User: How can a nanobody grip a site where greasy helical side chains lie beside polar, charged loops? The target is a DUF1795 domain-containing protein from unclassified candidate division NC10.

Target: MLLLLGGLASPWSRAETPLETRLLLGGMVEMLVPTAFHPMPEDILKLKYPMERRPTLVLANDAGSVSLALNHTRNPLPSKELTEAHRAFDRMFRNMYPSAHWFRSEVTSLNGRQFILLELRTPALDTEIRNLMLATSVDERLLLITVNMTKELEGEWLEVANRMIRSVVVKP

Starting nanobody: EVQLQASGGGLVQAGGSLRLSCAASRSLEGFLSMGWYRQAPGKQRELVASITSFGSTRYPDSVKGRFAISRDNAENTVYLQMNSLKPEDTAVYYCNTETITDDEFWGQGTQVTVSS

Modelled complex:
């Protein structure tokens, strides 16, 4: 009887992570964020970003194992140079992480704006990190939006991360 | 873990030219941007020039048109060409590099002195 699998819950009945729309970076970015994401605690932030300069905003789950980082950097990026920037960033990450596993490297349109989208798994201390990175020009400066997670969490969190990055709207 | 060696400073007359070099211990292709900053005594460190890995440059108005930043990936070196030097350009010049993930590395300074 196929109901002998009746102890098997539908794979879709518990897949939904609660997401909400948030305004970030003083209203510059609107996107879906898990309701459980909060600003990363300072002690975890110091551990993950030991250098003086840190992303403008880091939101994470309680464990800090899935995070969203936003950084509107001081580095120039003229909007007309996005294709050249994509090629440079692709080369840069391949040089920085020669053993990385790549999933996506493209210029794509999300909600009426072009983004560089880089997706790669990179080595870390005791694990690997899946990174989904968006880059674009805002006020002729580089804006970075990165969702990352430990490799072990990809099954649970990768679809959520894709929903997050697809939801990004850069406000005027 | 990145070593930056700045060189090329010295004494030069106003109106003269000088070229600074910043040699990196690693490939420049690993960095989002490289830059030159300067600090005169009693003043804050200020940006003088920056260049991204895709060639985009930025200059403050005080040096625009007189200074030019360039990079040579084969030599792992960033240059600052300084022309039409003024006594106000007298400072210690520092190079830095920066990754897309906000890691920042600084070289030791090189003194530039412009006499009238």
């Amino acid at each position: 009887m196929l109901l002998l699998l009746g102890g098997l819950a539908s794979p879709w009945s518990r897949a939904e992570t609660p997401l909400e729309t948030r305004l970030l970076l003083g209203g510059m970015v609107e996107m879906l964020v898990p309701t459980a994401f909060h600003p990363m605690p300072e002690d975890i932030l110091k551990l993950k970003y030991p250098m003086e300069r840190r992303p403008t905003l880091v939101l994470a789950n309680d464990a800090g194992s899935v995070s969203l980082a936003l950084n509107h950097t001081r580095n120039p990026l003229p909007s007309k140079e996005l294709t050249e920037a994509h090629r440079a960033f692709d080369r840069m990450f391949r040089n920085m992480y020669p053993s990385a596993h790549w999933f996506r490297s493209e210029v794509t349109s999300l909600n009426g704006r072009q983004f560089i989208l880089l997706e790669l798994r990179t080595p870390a201390l005791d694990t690997e990190i899946r990174n989904l990175m968006l880059a674009t020009s805002v006020d002729e400066r580089l804006l970075l939006i990165t969702v990352n997670m430990t490799k072990e969490l990809e099954g649970e969190w990768l679809e959520v991360a894709n929903r997050m990055i697809r939801s990004v709207v850069v406000k005027p | 873990e990145v070593q930056l060696q700045a060189s090329g400073g010295g004494l030069v007359q106003a109106g003269g030219s000088l070229r600074l070099s910043c040699a990196a211990s690693r490939s420049l292709e690993g960095f989002l941007s490289m830059g030159w900053y300067r600090q005169a005594p009693g003043k804050q460190r200020e940006l003088v020039a920056s260049i991204t890995s895709f060639g985009s440059t930025r200059y403050p108005d005080s040096v625009k048109g007189r200074f030019a930043i360039s990079r040579d990936n084969a030599e792992n070196t960033v240059y600052l060409q300084m022309n039409s030097l003024k006594p106000e350009d007298t400072a210690v010049y520092y190079c830095n590099t920066e990754t897309i993930t906000d890691d920042e590395f600084w070289g030791q300074g090189t003194q530039v002195t412009v006499s009238s």

Reply: It has to cover the nonpolar patch while giving nearby polar groups partners to replace water. All structures and binding outcomes here are computed by structure prediction, not measured. Numbering is sequential along each chain, with no antibody scheme. Substituted residues are the binder's, and the partners they touch are the target's. The reference is the best design so far.

User: One candidate has proline in place of CDR1's Glu29, which pairs with Arg91 and hydrogen-bonds to Asn95, and glutamine in place of CDR3's Glu104, which pairs with Arg53. Would it bind better or worse?

Reply: Worse, apparently. The prediction finds no reliable docking, perhaps because both salt bridges are gone.

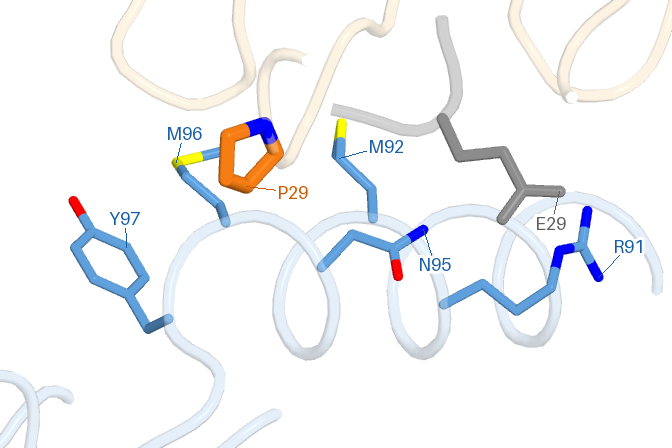
Proline in place of Glu29, overlaid on the earlier pose near Arg91 and Asn95, with the old side chain gray, the new orange and target residues blue. In every panel, a dashed line is a polar contact in that particular model; some don't hold up in repeat predictions, and the text doesn't count them.

User: In CDR1, take threonine in place of Ser33, which hydrogen-bonds to Asn75, and asparagine in place of Met34, which has no lasting contact. Is this a weaker binder?

Reply: No, a far stronger one in the prediction, and it becomes the reference. Thr33 keeps the bond and adds packing on Pro76, while Asn34 stays out of contact. The backbone of binder residues 99 and 100 now bonds to Asn75 too. Some contacts elsewhere go, but the pair seems to seat the loops better.

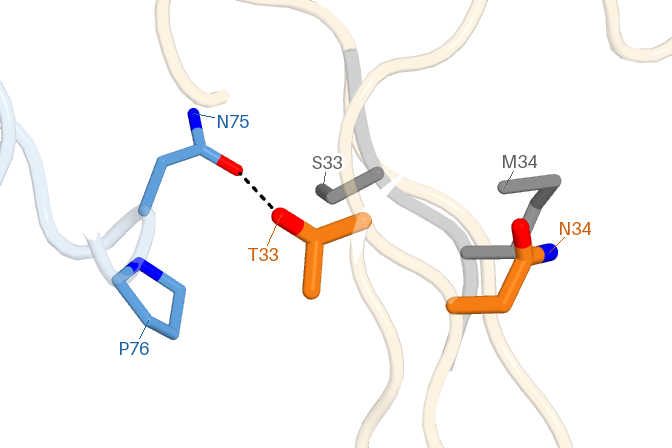
Threonine in place of Ser33 and asparagine in place of Met34, with Asn75 and Pro76.

User: In CDR3, Glu98 now pairs with Arg74, and Ile100 rests against Phe89, Met92, Phe93, Leu142 and Leu144. Is asparagine in place of Glu98, with arginine in place of Ile100, a downgrade?

Reply: Yes, a large predicted downgrade. Asn98 only grazes the target, and Arg100 loses Phe89, Leu142 and the backbone bond to Asn75. A charge probably suits this oily pocket poorly.

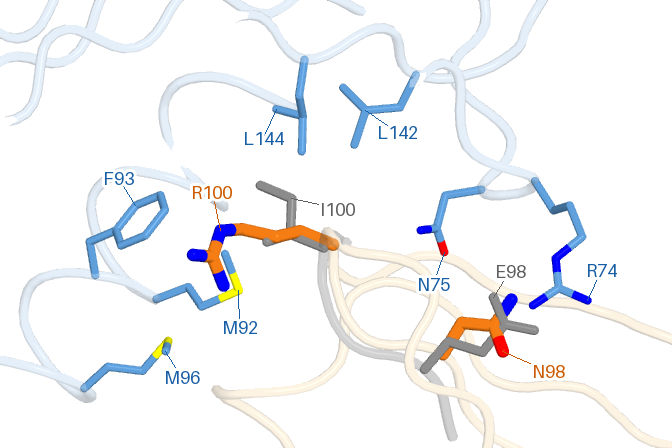
Arginine in place of Ile100 and asparagine in place of Glu98, near Arg74, Met92 and Phe93.

User: CDR2's Phe54 lies against Leu77, Glu81, Glu84, Ala85 and Ala88. Does isoleucine in its place, with tyrosine in place of the pocket's Ile100, hurt binding?

Reply: Yes, it is predicted to hurt badly. Ile54 retains only the glutamates. Tyr100 reaches Met133 but loses Leu142 and the Asn75 bond. Both shapes may fit poorly.

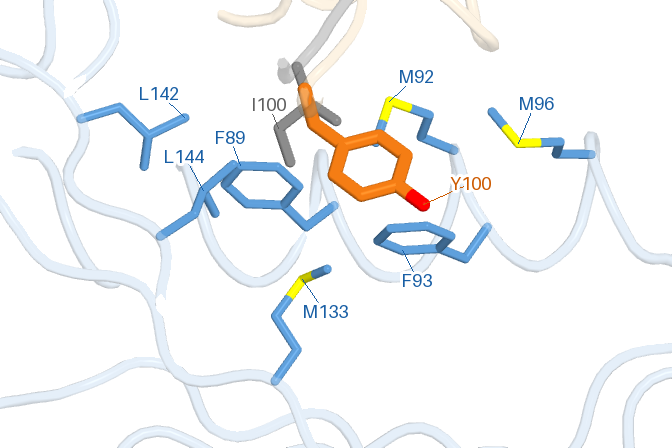
Tyrosine in place of Ile100, among Phe89, Phe93 and Met133.

User: In CDR3, Asp103 touches Met51, and Glu104 pairs with Arg53 and Arg74. Better or worse with asparagine in place of Asp103 and aspartate in place of Glu104?

Reply: Neither, predicted binding is similar, so the reference stays. Asn103 makes only faint contact. Asp104 nears the like-charged Glu52 but keeps both salt bridges, which may be what matters.

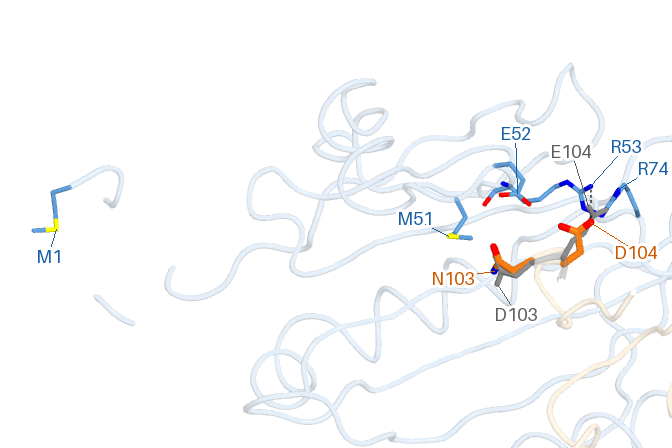
Aspartate in place of Glu104 and asparagine in place of Asp103, near Met51, Arg53 and Arg74.

User: Does valine in place of Thr33, the partner of Asn75 and Pro76, with histidine in place of the helix-facing Phe54, make a weaker binder?

Reply: Yes, far weaker in the prediction, with no dependable pose. Valine lacks the hydroxyl to bond with Asn75, and histidine is more polar than phenylalanine. Either could contribute.

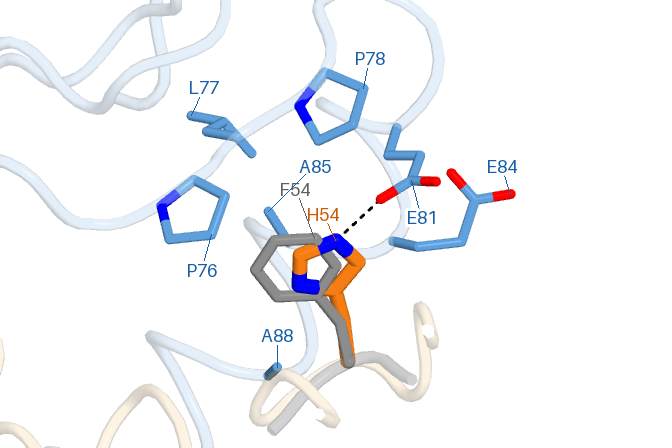
Histidine in place of Phe54, near Leu77, Glu81 and Ala85.

User: CDR1's Leu32 leans on Asn75 and Phe89. Is glycine in its place, with aspartate in place of Arg74's partner Glu98, a downgrade?

Reply: Yes, a steep computed downgrade. Asp98 keeps the salt bridge, but Gly32 leaves Phe89, and the binder's Ile100 loses its Asn75 bond. The missing leucine bulk is the likelier cause.

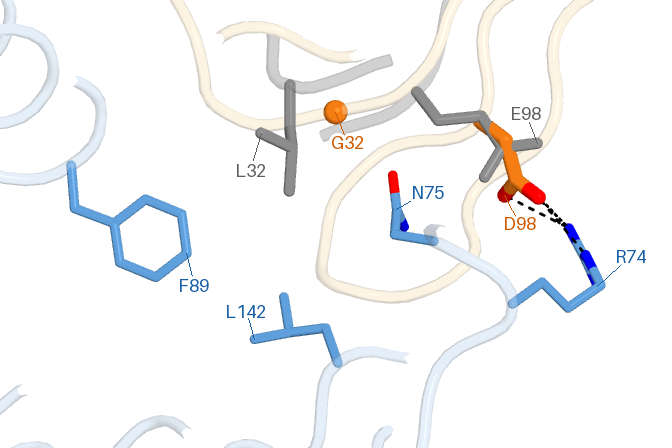
Aspartate in place of Glu98 and glycine in place of Leu32, near Arg74, Asn75 and Phe89.

User: CDR2's Ser53 just brushes Ala88. Does alanine in its place, with histidine again in place of Phe54 against the helix, hurt?

Reply: Yes, it hurts predicted binding. Ala53 remains marginal. His54 hydrogen-bonds to Glu81 but gives up Leu77 and Ala88, so a polar bond seemingly cannot repay the lost packing.

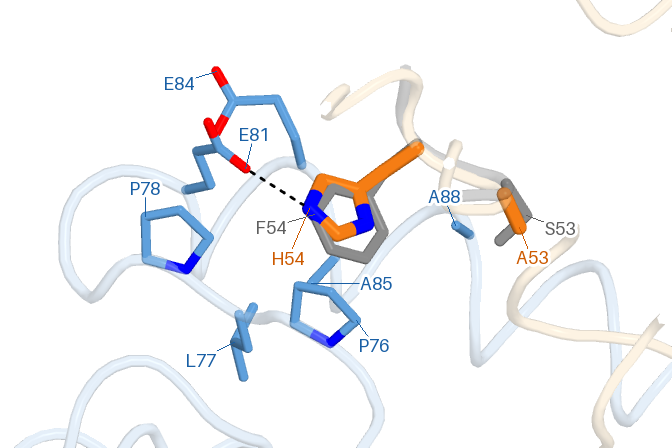
Histidine in place of Phe54 and alanine in place of Ser53, near Leu77, Glu81 and Ala88.

User: CDR3's Asp102 sits against Thr73 and hydrogen-bonds to Asn75 and Arg74's backbone. Better or worse with glutamate in its place and methionine in place of the lightly engaged Ser53?

Reply: Much worse, apparently, as no trustworthy complex is predicted. Glutamate may overshoot those bonds, or methionine may crowd the helix.

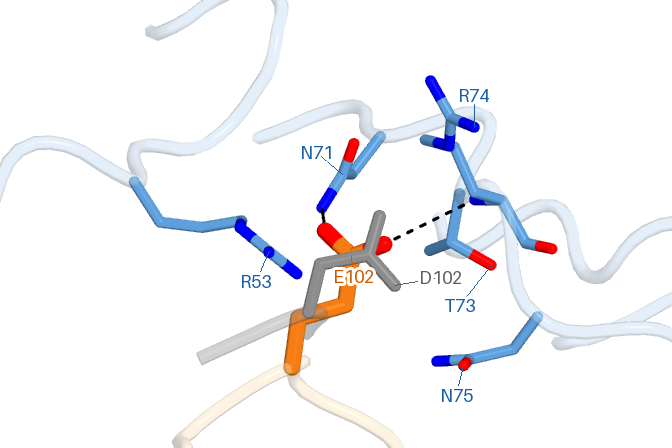
Glutamate in place of Asp102, near Thr73, Arg74 and Asn75.

User: Take tryptophan in place of Phe54 on the helix, and aspartate in place of Glu104 by the two arginines. Is this a weaker binder?

Reply: No, it is predicted to be stronger and becomes the reference. Trp54 keeps Leu77, Glu84, Ala85 and Ala88, reaches Phe89 and hydrogen-bonds to Glu81. Asp104 holds both salt bridges. The indole plausibly helps by offering broad packing and a donor together, though it is not tested alone.

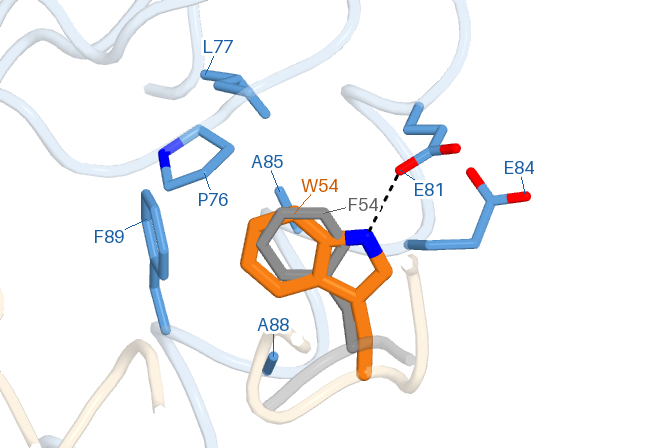
Tryptophan in place of Phe54, near Leu77, Glu81 and Phe89.

User: Is lysine in place of CDR2's Arg58, which touches Pro76, with serine in place of Asp103 beside Met51, a downgrade?

Reply: No, essentially a lateral move in the prediction, and the reference stands. Lys58 loses regular contact and Ser103 only skims Met51 and Arg53, suggesting that the old contacts are peripheral.

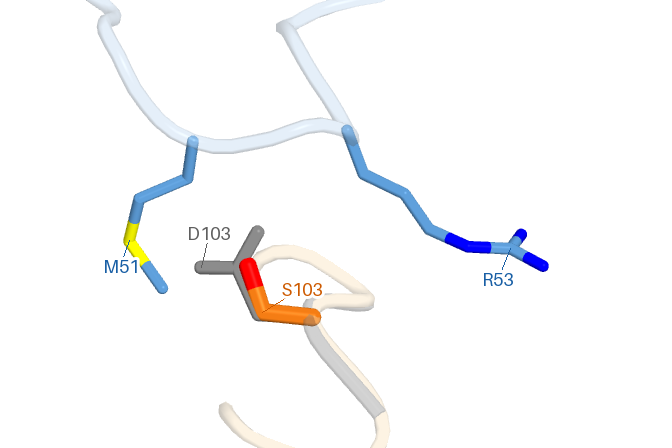
Serine in place of Asp103, near Met51 and Arg53.

User: CDR3's Thr101 grazes Asn71, Asn75 and Leu144. Does tryptophan in its place, with tyrosine in place of Asp102 on the Arg74 loop, hurt?

Reply: Yes, severely, by the prediction. Trp101 finds Phe93, Met96 and Tyr97, while Tyr102 shifts toward Tyr49 and Pro55. Binder residues 99 and 100 lose their backbone bonds to Asn75, so the rings probably displace CDR3.

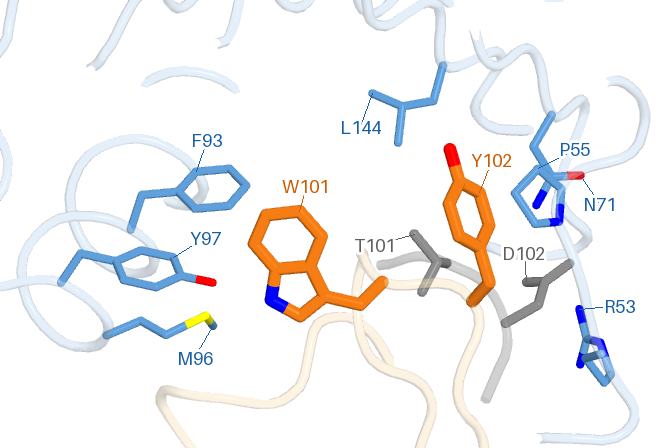
Tyrosine in place of Asp102 and tryptophan in place of Thr101, near Pro55, Phe93 and Tyr97.

User: Better or worse with proline in place of that lightly touching Thr101, and threonine in place of Asp103 at Met51?

Reply: Far worse, the prediction suggests. Thr103 keeps Met51, but Pro101 has no stable contact, and CDR3's bonds to Asn75 and Arg74's backbone break. Proline, rigid and lacking an amide hydrogen, likely distorts the loop.

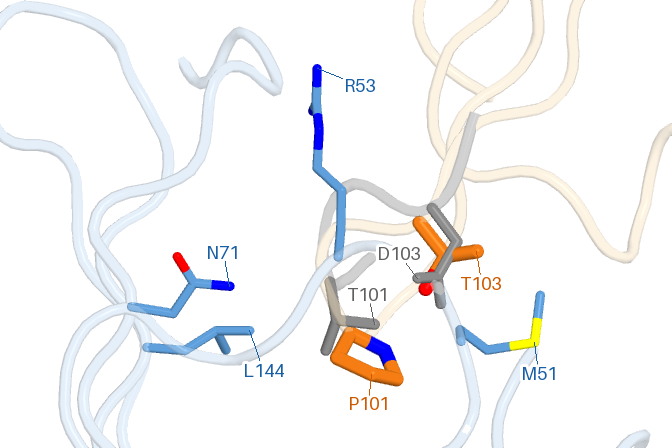
Proline in place of Thr101 and threonine in place of Asp103, near Met51 and Asn71.

User: Does arginine in place of Glu98, which pairs with Arg74, plus asparagine in place of Asp103 at Met51, make a weaker binder?

Reply: No, a stronger one as modelled, and the new reference. Arg98 lies against Arg74 and Asn75 despite the like charge. Asn103 touches Met51 and Arg53 and bonds to Arg53's backbone. These contacts may outweigh the lost salt bridge, but neither substitution can be credited alone.

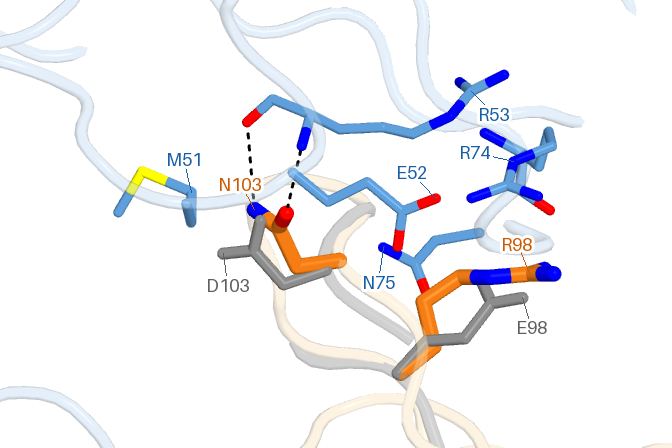
Asparagine in place of Asp103 and arginine in place of Glu98, near Met51, Arg53 and Arg74.

User: CDR2's Ser56 hydrogen-bonds to Glu81, and Asp102 now pairs with Arg53 and Arg74. Is arginine in place of Ser56, with valine in place of Asp102, a downgrade?

Reply: Yes, a major predicted downgrade. Arg56 pairs with Glu81 but approaches the positive Lys80. Val102 touches only Thr73, and its lost polar network is the probable cost.

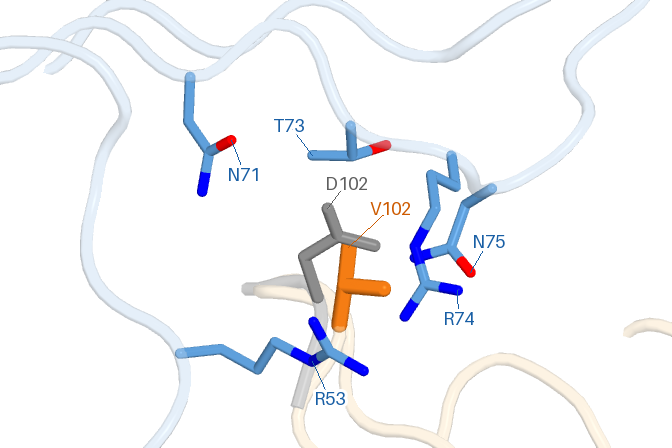
Valine in place of Asp102, near Arg53, Thr73 and Arg74.

User: Which design comes out best?

Reply: The one carrying Thr33, Asn34, Trp54, Arg98, Asn103 and Asp104. It has a confidently modelled interface and is predicted to bind far better than the start.

Final nanobody: EVQLQASGGGLVQAGGSLRLSCAASRSLEGFLTNGWYRQAPGKQRELVASITSWGSTRYPDSVKGRFAISRDNAENTVYLQMNSLKPEDTAVYYCNTRTITDNDFWGQGTQVTVSS

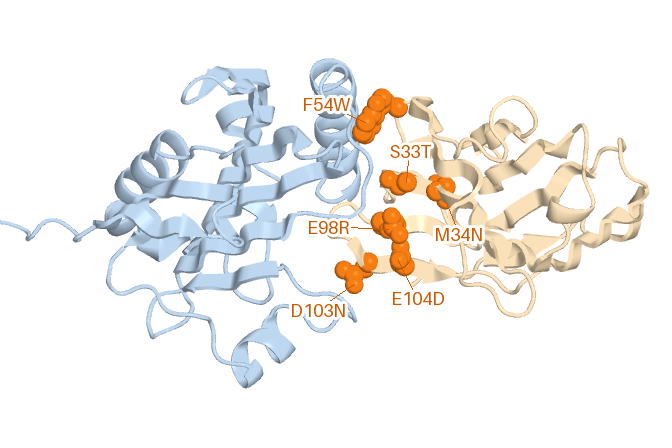
The whole final complex, target pale blue and binder pale orange, with side chains that differ from the start as orange spheres.

User: What does this target want from a binder?

Reply: The predictions favor aliphatic Ile100 in the target's pocket around Phe89, Met92 and Phe93, with Leu32 alongside. They favor a large aromatic at binder position 54, ideally tryptophan, spanning the helix and bonding to the target's Glu81. The target's Asn75 wants hydrogen bonds from Thr33 and the CDR3 backbone, and its Arg53 and Arg74 suit short, acidic Asp102, supported by an acid at 104. Binder positions 58 and 103 look more tolerant.

Since substitutions come in pairs, individual blame is inferred. Still, the predictions argue against charge or a large ring at binder position 100, proline or bulk at 101, replacing Asp102, and shrinking the side chains at 32 or 54.